Target, a DNA-binding MarR family transcriptional regulator from Pseudomonadota: MEKRTRRGEILTELILEIFRVNGEMLDIGNDLTRPHGLTSARWQVMGAVELAGQALTVSQIARRMGLARQGVQRIVNDLEKMELVIAERNLDHKRAPLFSISKAGEKVMAKIDKAQAQWVNRISRTLGEGELEQALQTLRTIRDRSEIHKPE

Starting design, a 94-residue minibinder: SGLHFEAMFIASQIIQAGVMADPDGKKPEMGRLARALFRAVDSGDLDAAERYADQYKDNAERIRRASSGSEAADYSDLIKLAKQLKKVIKRMKQ

Predicted complex (target, then binder):
């Protein structure tokens, strides 16, 4: 019978808190995006393309997001119909178009980015920079260690 | 307990996958049920958690039957997650 160490118990509680925070952040994302006709799901897909700095296939978007390709395909199709992303010819793979953010998509993302900036500036007023930096470093360490020490 | 952690993990996955399955935000009741289910698991109210998981599963099945293609596949995955969570909840009640 394997008992958790004190550090293991704290890490377990931290992971549970990440689940709780994730749920809240998805709600916040829907609130930030709703005035612009988007949802957290659509915003996350557009954000993945924007962050990449280059056009991506649906498979590449899904891989970057850790999501199933078919779900991402449906979102990308909707975004294309909304003219928020544009399809480009993929010279390396003719059956897998590349997608990039359209000019209309850039304008919408800029408005959402402004709203997100206002929200994080407001909520962070009660949080110290040192606290935020240490939390960020701890989360990055957990991610790095989890990639090396996958469970059997 | 390890079952509590497992239940919280699955409930979190239902929230995340549910958001991605409803990109238009046209099924807000699914989101509300997923969050209520998560909160019930979190608080240890296992009777409520079981009821919310049943409601979630039944609604996801209705949506899947009315859909096709990738939407039907998304809701099939959500149904599987809800069934998995129900099994963990039953073990926790024993």
């Amino acid at each position: 019978m394997e008992k958790r160490t004190r550090r293991g118990e704290i890490l377990t509680e931290l992971i549970l808190e990440i689940f709780r925070v994730n749920g809240e952040m998805l709600d916040i994302g829907n609130d930030l995006t709703r005035p612009h006709g988007l949802t957290s799901a659509r915003w996350q897909v557009m954000g993945a393309v924007e962050l990449a700095g280059q056009a991506l296939t649906v498979s590449q978007i899904a891989r970057r997001m850790g999501l199933a390709r078919q779900g991402v395909q449906r979102i990308v199709n909707d975004l294309e119909k909304m003219e928020l992303v544009i399809a480009e010819r993929n010279l390396d793979h003719k059956r897998a178009p590349l997608f990039s953010i359209s000019k209309a998509g850039e304008k919408v993302m800029a408005k959402i980015d402004k709203a997100q900036a206002q929200w994080v500036n407001r909520i962070s007023r009660t949080l110290g920079e040192g606290e935020l930096e240490q939390a960020l470093q701890t989360l990055r360490t957990i991610r790095d260690r989890s990639e090396i020490h996958k469970p059997e | 307990s390890g079952l509590h952690f497992e239940a919280m993990f699955i409930a979190s996955q239902i929230i995340q996958a549910g958001v991605m399955a409803d990109p238009d935000g046209k099924k807000p009741e699914m989101g509300r049920l997923a969050r209520a289910l998560f909160r019930a698991v979190d608080s240890g109210d296992l009777d409520a958690a079981e009821r919310y998981a049943d409601q979630y599963k039944d609604n996801a099945e209705r949506i899947r039957r009315a859909s096709s293609g990738s939407e039907a596949a998304d809701y099939s995955d959500l149904i599987k997650l809800a069934k998995q969570l129900k099994k963990v909840i039953k073990r926790m009640k024993q």

The binder's first helix lies across a hydrophobic patch around target L16 and F19 and extends toward target A41, L67 and I75. Nearby, target R20, D27, R42 and R74 form salt bridges with the binder. Every structure and binding outcome here is computed, with nothing measured. Mutations always refer to the binder, and the starting design is the first lead.

## Variant 1

Tighter or looser binding after M8Q, F9M, S12R and D74E?

Prediction: Far looser, with no reliable placement on the target. Binder M8, F9 and S12 all rest against target F19, so polar glutamine and bulky, charged arginine may disrupt that patch. D74E also lengthens a salt-bridge partner of target R74.

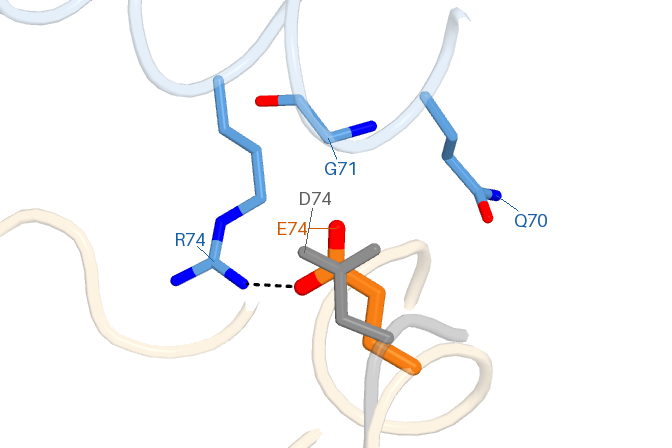
D74E beside target Q70, G71 and R74, with the old side chain gray, the new one orange and target residues blue. Throughout, dashed lines are the polar contacts of just the one model drawn; only those that persist from model to model count as bonds in the text.

## Variant 2

How do F5L, R35P and F38V rate as modifications to binding?

Prediction: Very harmful, most likely, and no convincing complex emerges. The binder gives up two rings that meet target F19, plus a salt bridge to target D27. Proline may also distort helix 2.

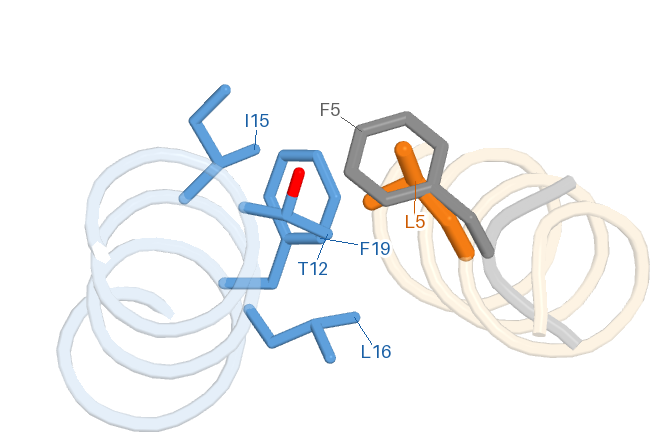
F5L beside target T12, I15, L16 and F19.

## Variant 3

Is a colleague right to expect poorer binding than the current lead's after F9M, F38R and D42Y?

Prediction: Yes, far poorer, and the binding mode becomes uncertain. In the lead, F38 lies against target F19 and R20, while D42 pairs with that arginine. Removing the acid and adding a positive charge plausibly turns attraction into repulsion.

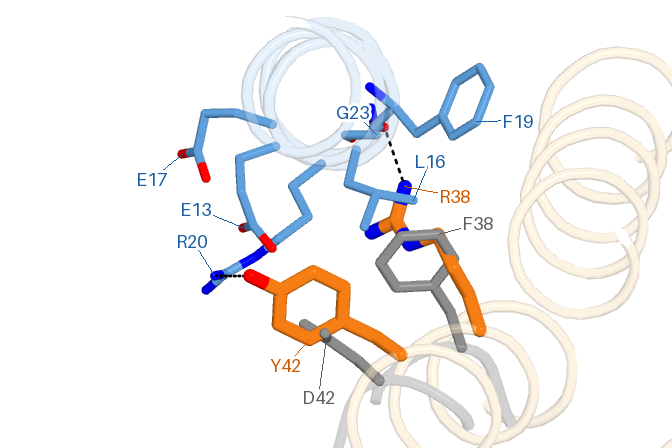
F38R and D42Y near target L16, F19 and R20.

## Variant 4

Do A17E, R35K and D74S make a better or a worse binder?

Prediction: A better binder, which becomes the current lead. Binder A17 has no stable contact, whereas E17 reaches target L67 and hydrogen-bonds to the backbone of target A68. Binder K35 preserves the bridge to target D27, and binder Q16 gains packing against target L26. These gains may outweigh the bridge to target R74 lost with D74S.

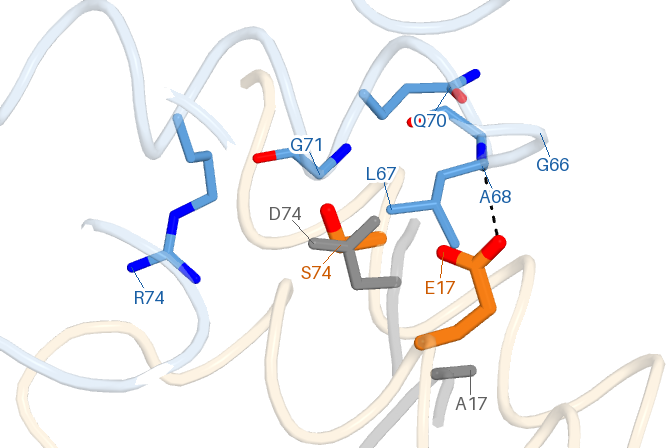
D74S and A17E near target L67, A68 and R74.

## Variant 5

Tighter or looser binding after P23T, E71Q and A73S?

Prediction: Neither, really, so the lead stays. Binder T23 keeps proline's backbone hydrogen bond to target T39 and its packing with target I75. A salt bridge to target R74 and several contacts of binder Q16 disappear, while binder S70 replaces A73 against target Q70. The contacts do not explain why these losses cost so little.

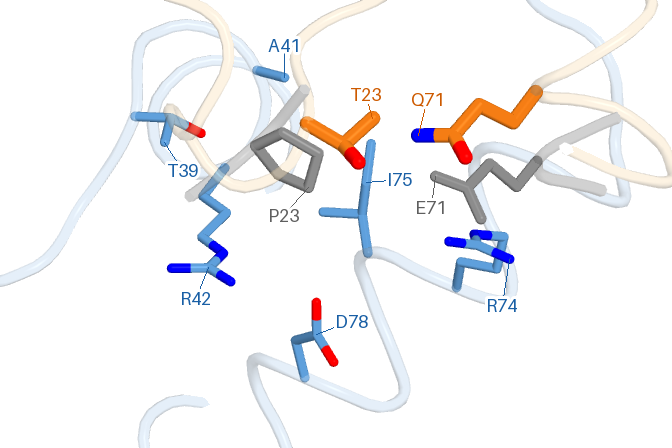
P23T and E71Q near target T39, R74 and I75.

## Variant 6

How would you rate Q16H, E17Y and K35N for binding?

Prediction: Harmful, most likely. Binder H16 loses the hydrogen bonds to target N22 and Q44, and binder Y17 retains target L67 but loses the bond to target A68. Neutral asparagine cannot form the salt bridge with target D27. Any of these polar losses could contribute.

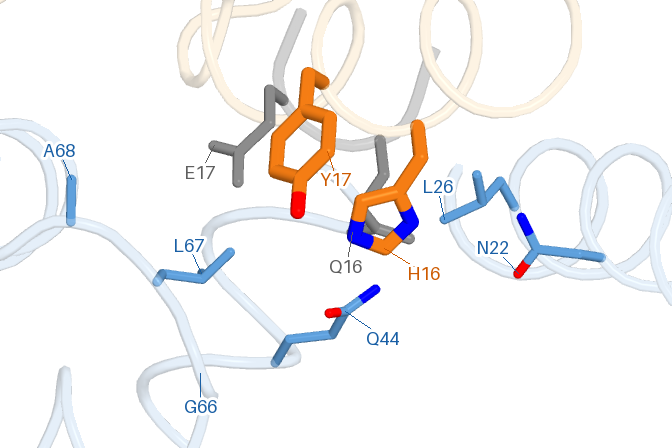
Q16H and E17Y near target N22, Q44, L67 and A68.

## Variant 7

A colleague expects S70D, S76A and D77L to weaken the current lead's binding. Do you agree?

Prediction: No, modelled binding is stronger, and this becomes the current lead. Binder D70 lies against target Q73 as well as R74, where a negative charge may be welcome. Binder A76 and L77 make little or no contact, though both residue types favor helices. Elsewhere, binder M20 gains target G71, and binder P23 gains packing with target R74 and a backbone hydrogen bond to target R42.

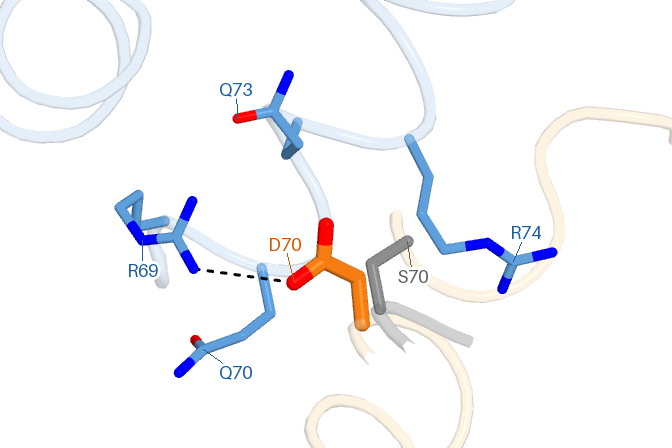
S70D beside target Q70, Q73 and R74.

## Variant 8

Is the binder better or worse with M8L, S12N, I15S and V41L?

Prediction: Worse. Binder M8 spans target L16 and F19, but the shorter leucine reaches only the former. Binder N12 still meets target F19, while binder S15 and L41 have no lasting contact. Thinner coverage of the hydrophobic patch is one possible cause.

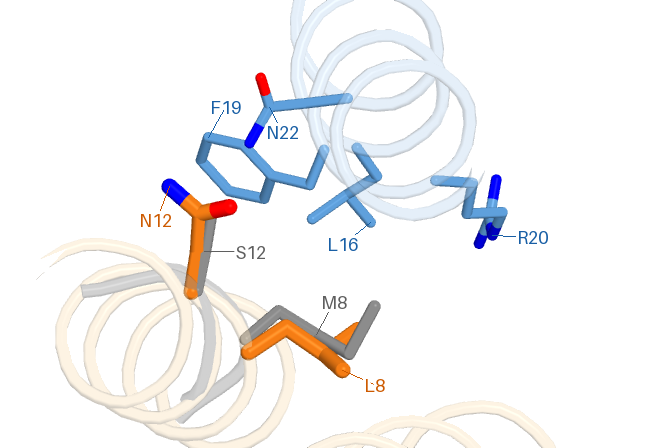
M8L and S12N near target L16 and F19.

## Variant 9

Tighter or looser binding after F9Y, D24F, K35E and D42E?

Prediction: Much looser, without a dependable bound structure. D24F removes the acid paired with target R42, and K35E puts a negative charge where the lead pairs with target D27. Both plausibly spoil the charge match, though the two milder swaps may contribute.

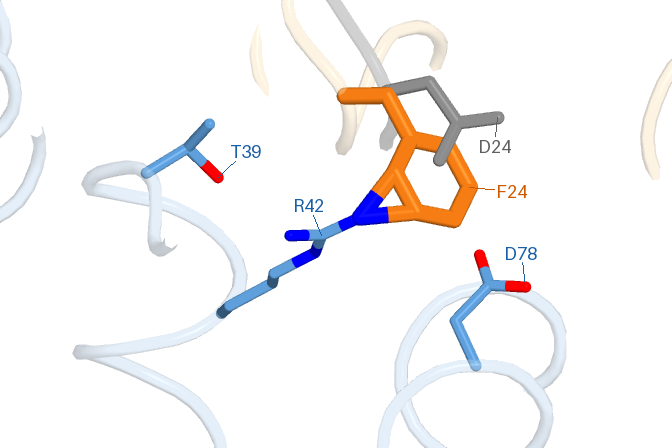
D24F beside target T39, R42 and D78.

## Variant 10

How do G2E, A21G, P23R and S74N rate for binding?

Prediction: Harmful, most likely. Binder R23 gains a salt bridge to target D78 but sits near the like charge of target R74, and binder M20 loses target I75. Adding glycine and removing proline may also loosen the end of helix 1 and its loop. Binder positions 2 and 74 remain marginal contacts.

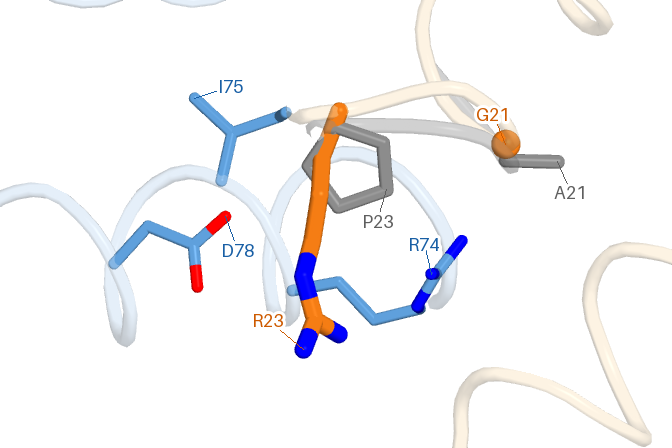
P23R and A21G near target R74, I75 and D78.

## Variant 11

Is it true, as a colleague predicts, that E17D, V19K, D42P and E71A weaken binding?

Prediction: Yes, greatly, and the binder has no well-defined position. The acids that pair with target R20 and R74 are removed, and the side chain reaching target A68 is shortened. Proline in helix 2 and a charge near target A41 may add to the damage.

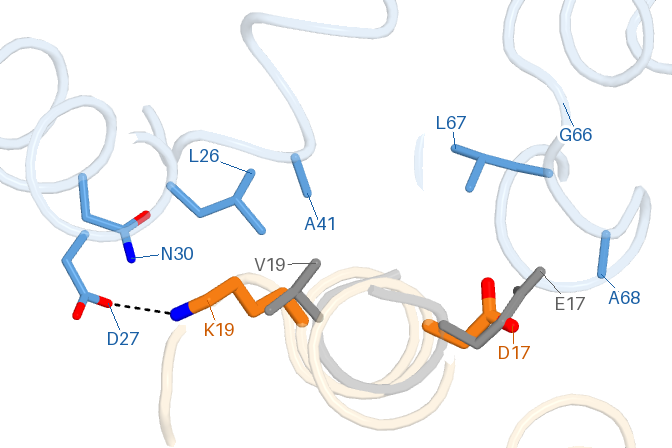
V19K and E17D near target L26, A41, L67 and A68.

## Variant 12

Would E17D, M20A and A21D give a better or a worse binder?

Prediction: A far worse binder. Binder M20 nestles among target A41, Q44, L67, G71 and I75, a pocket that alanine only grazes. The shorter binder D17 loses the hydrogen bond to target A68. A new salt bridge from binder D21 to target R74 apparently cannot compensate.

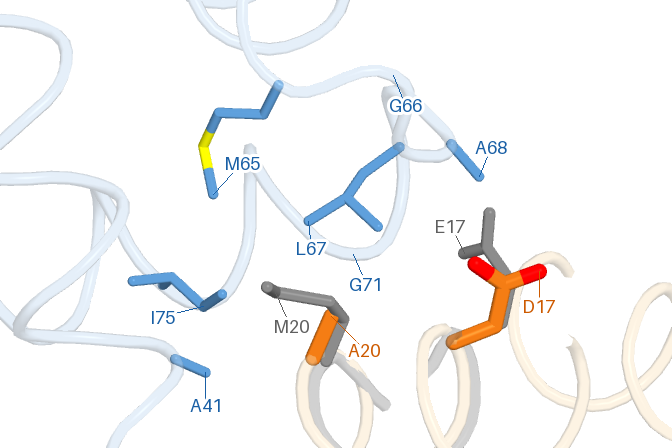
M20A and E17D near target A41, L67, A68 and I75.

## Variant 13

Tighter or looser binding after I15V, Q16W and A73T?

Prediction: Far looser. Binder W16 gains packing against target L26, Q44, M65 and L67, while binder V15 and T73 keep similar contacts. However, binder M20 loses target G71, and binder P23 loses target R42 and D78. The bulky ring may be nudging its neighbors out of place.

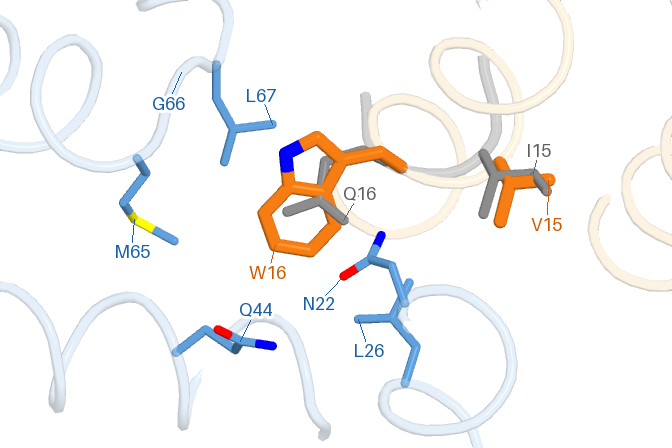
Q16W and I15V near target L26, Q44, M65 and L67.

## Variant 14

How would you rate F9M, I15Q, Q16R and D58A for binding?

Prediction: Beneficial, most likely, and this becomes the current lead. Where binder Q16 only brushes the surface, R16 lies against target N22 and L67 and hydrogen-bonds to the backbone of target M65. Its length and flexibility may suit this spot. Binder R39 also gains a salt bridge to target E24, while binder Q15 and A58 make little or no contact. Binder M9 keeps target F19, suggesting that F9M is not the main problem in variants 1 and 3.

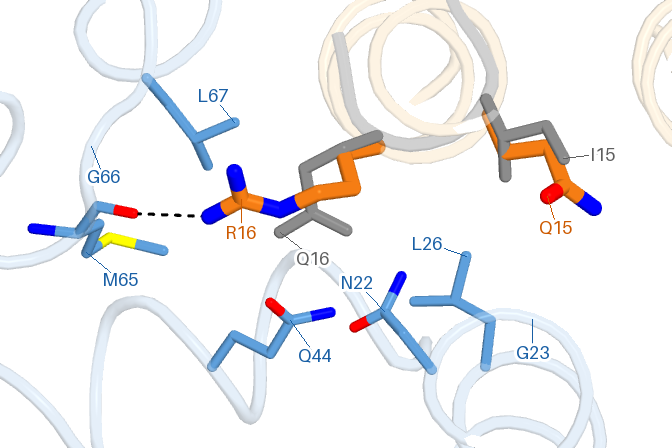
Q16R and I15Q near target N22, L26, M65 and L67.

## Variant 15

A colleague predicts poorer binding after M8L, M9F, R16G and E17S. Is that so?

Prediction: Yes, much poorer, with no trustworthy docked arrangement. Glycine and serine probably cannot replace the long side chains bonding to the target backbone at M65 and A68, and glycine may weaken the helix. M8L recurs from variant 8, while M9F merely restores a residue of earlier leads.

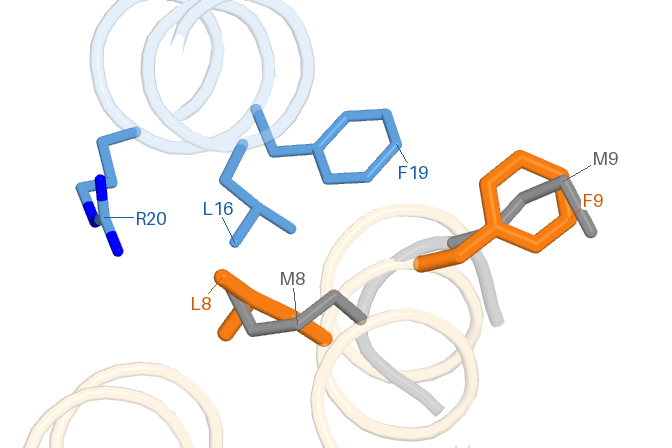
M8L and M9F near target L16, F19 and R20.

## Variant 16

Do Q13L, R16H, D42E and S74L turn the current lead into a better or a worse binder?

Prediction: A worse binder. Binder H16 hydrogen-bonds to target N22 and Q44 but gives up target M65. Binder E42 keeps the bridge to target R20, and binder L74 meets target G71. The cost may lie nearby: binder M20 loses target Q44 and G71, and binder P23 loses its bond to target R42.

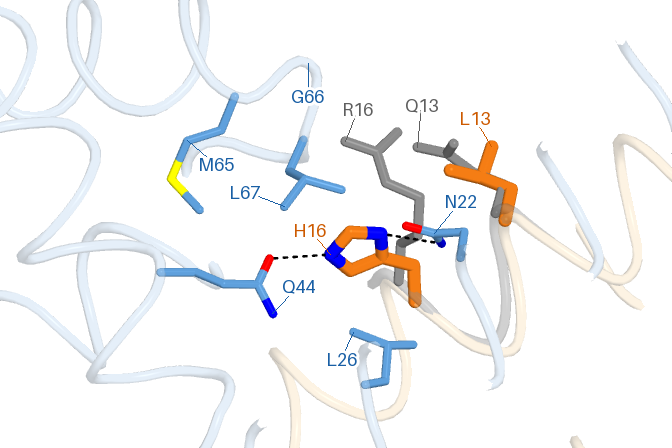
R16H and Q13L near target N22, Q44, M65 and L67.

## Variant 17

Tighter or looser binding after H4V, M8D and E17L?

Prediction: Much looser, and the complex cannot be modelled with confidence. M8D puts a charge where methionine covers target L16, F19 and R20. E17L removes the side chain's ability to hydrogen-bond with target A68. Binder H4 only skims target L16, so its replacement may matter less.

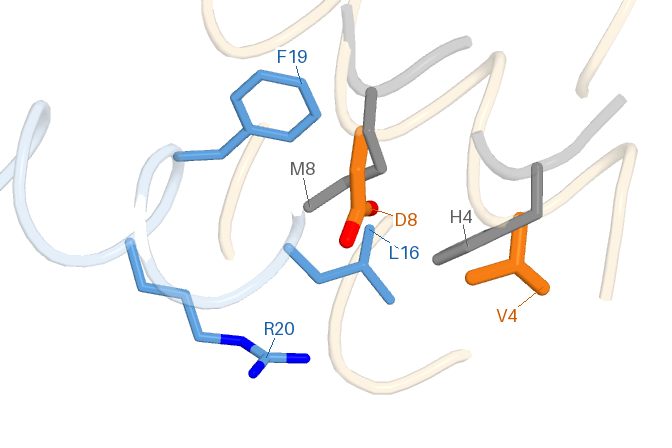
M8D and H4V near target L16, F19 and R20.

## What this target wants

The best design is variant 14, predicted to bind far better than the start. It carries F9M, I15Q, Q16R, A17E, R35K, D58A, S70D, D74S, S76A and D77L.

Final sequence: SGLHFEAMMIASQIQREGVMADPDGKKPEMGRLAKALFRAVDSGDLDAAERYADQYKANAERIRRASSGDEAASYALLIKLAKQLKKVIKRMKQ

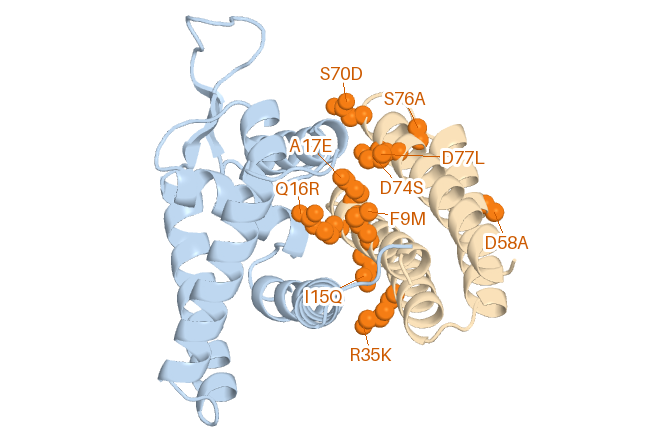
The final complex, with the target pale blue, the binder pale orange and side chains that differ from the start as orange spheres.

Because the mutations come in groups, each position's role is an inference. The predictions favor hydrophobic side chains at binder positions 5, 8, 9 and 38 over the patch around target L16 and F19, and methionine at binder position 20 among target A41, L67 and I75. They favor long polar side chains, binder R16 and E17, that reach the target backbone. They also favor matched charges: binder acids at 24, 42 and 71 facing target R42, R20 and R74, and a base at 35 facing target D27.

The predictions argue against charges on the hydrophobic patch, proline or glycine in the contacting helices, and shorter side chains at binder positions 8, 17 and 20. They also disfavor added bulk, such as tryptophan at binder position 16, when its new contacts come with losses at binder M20 and P23.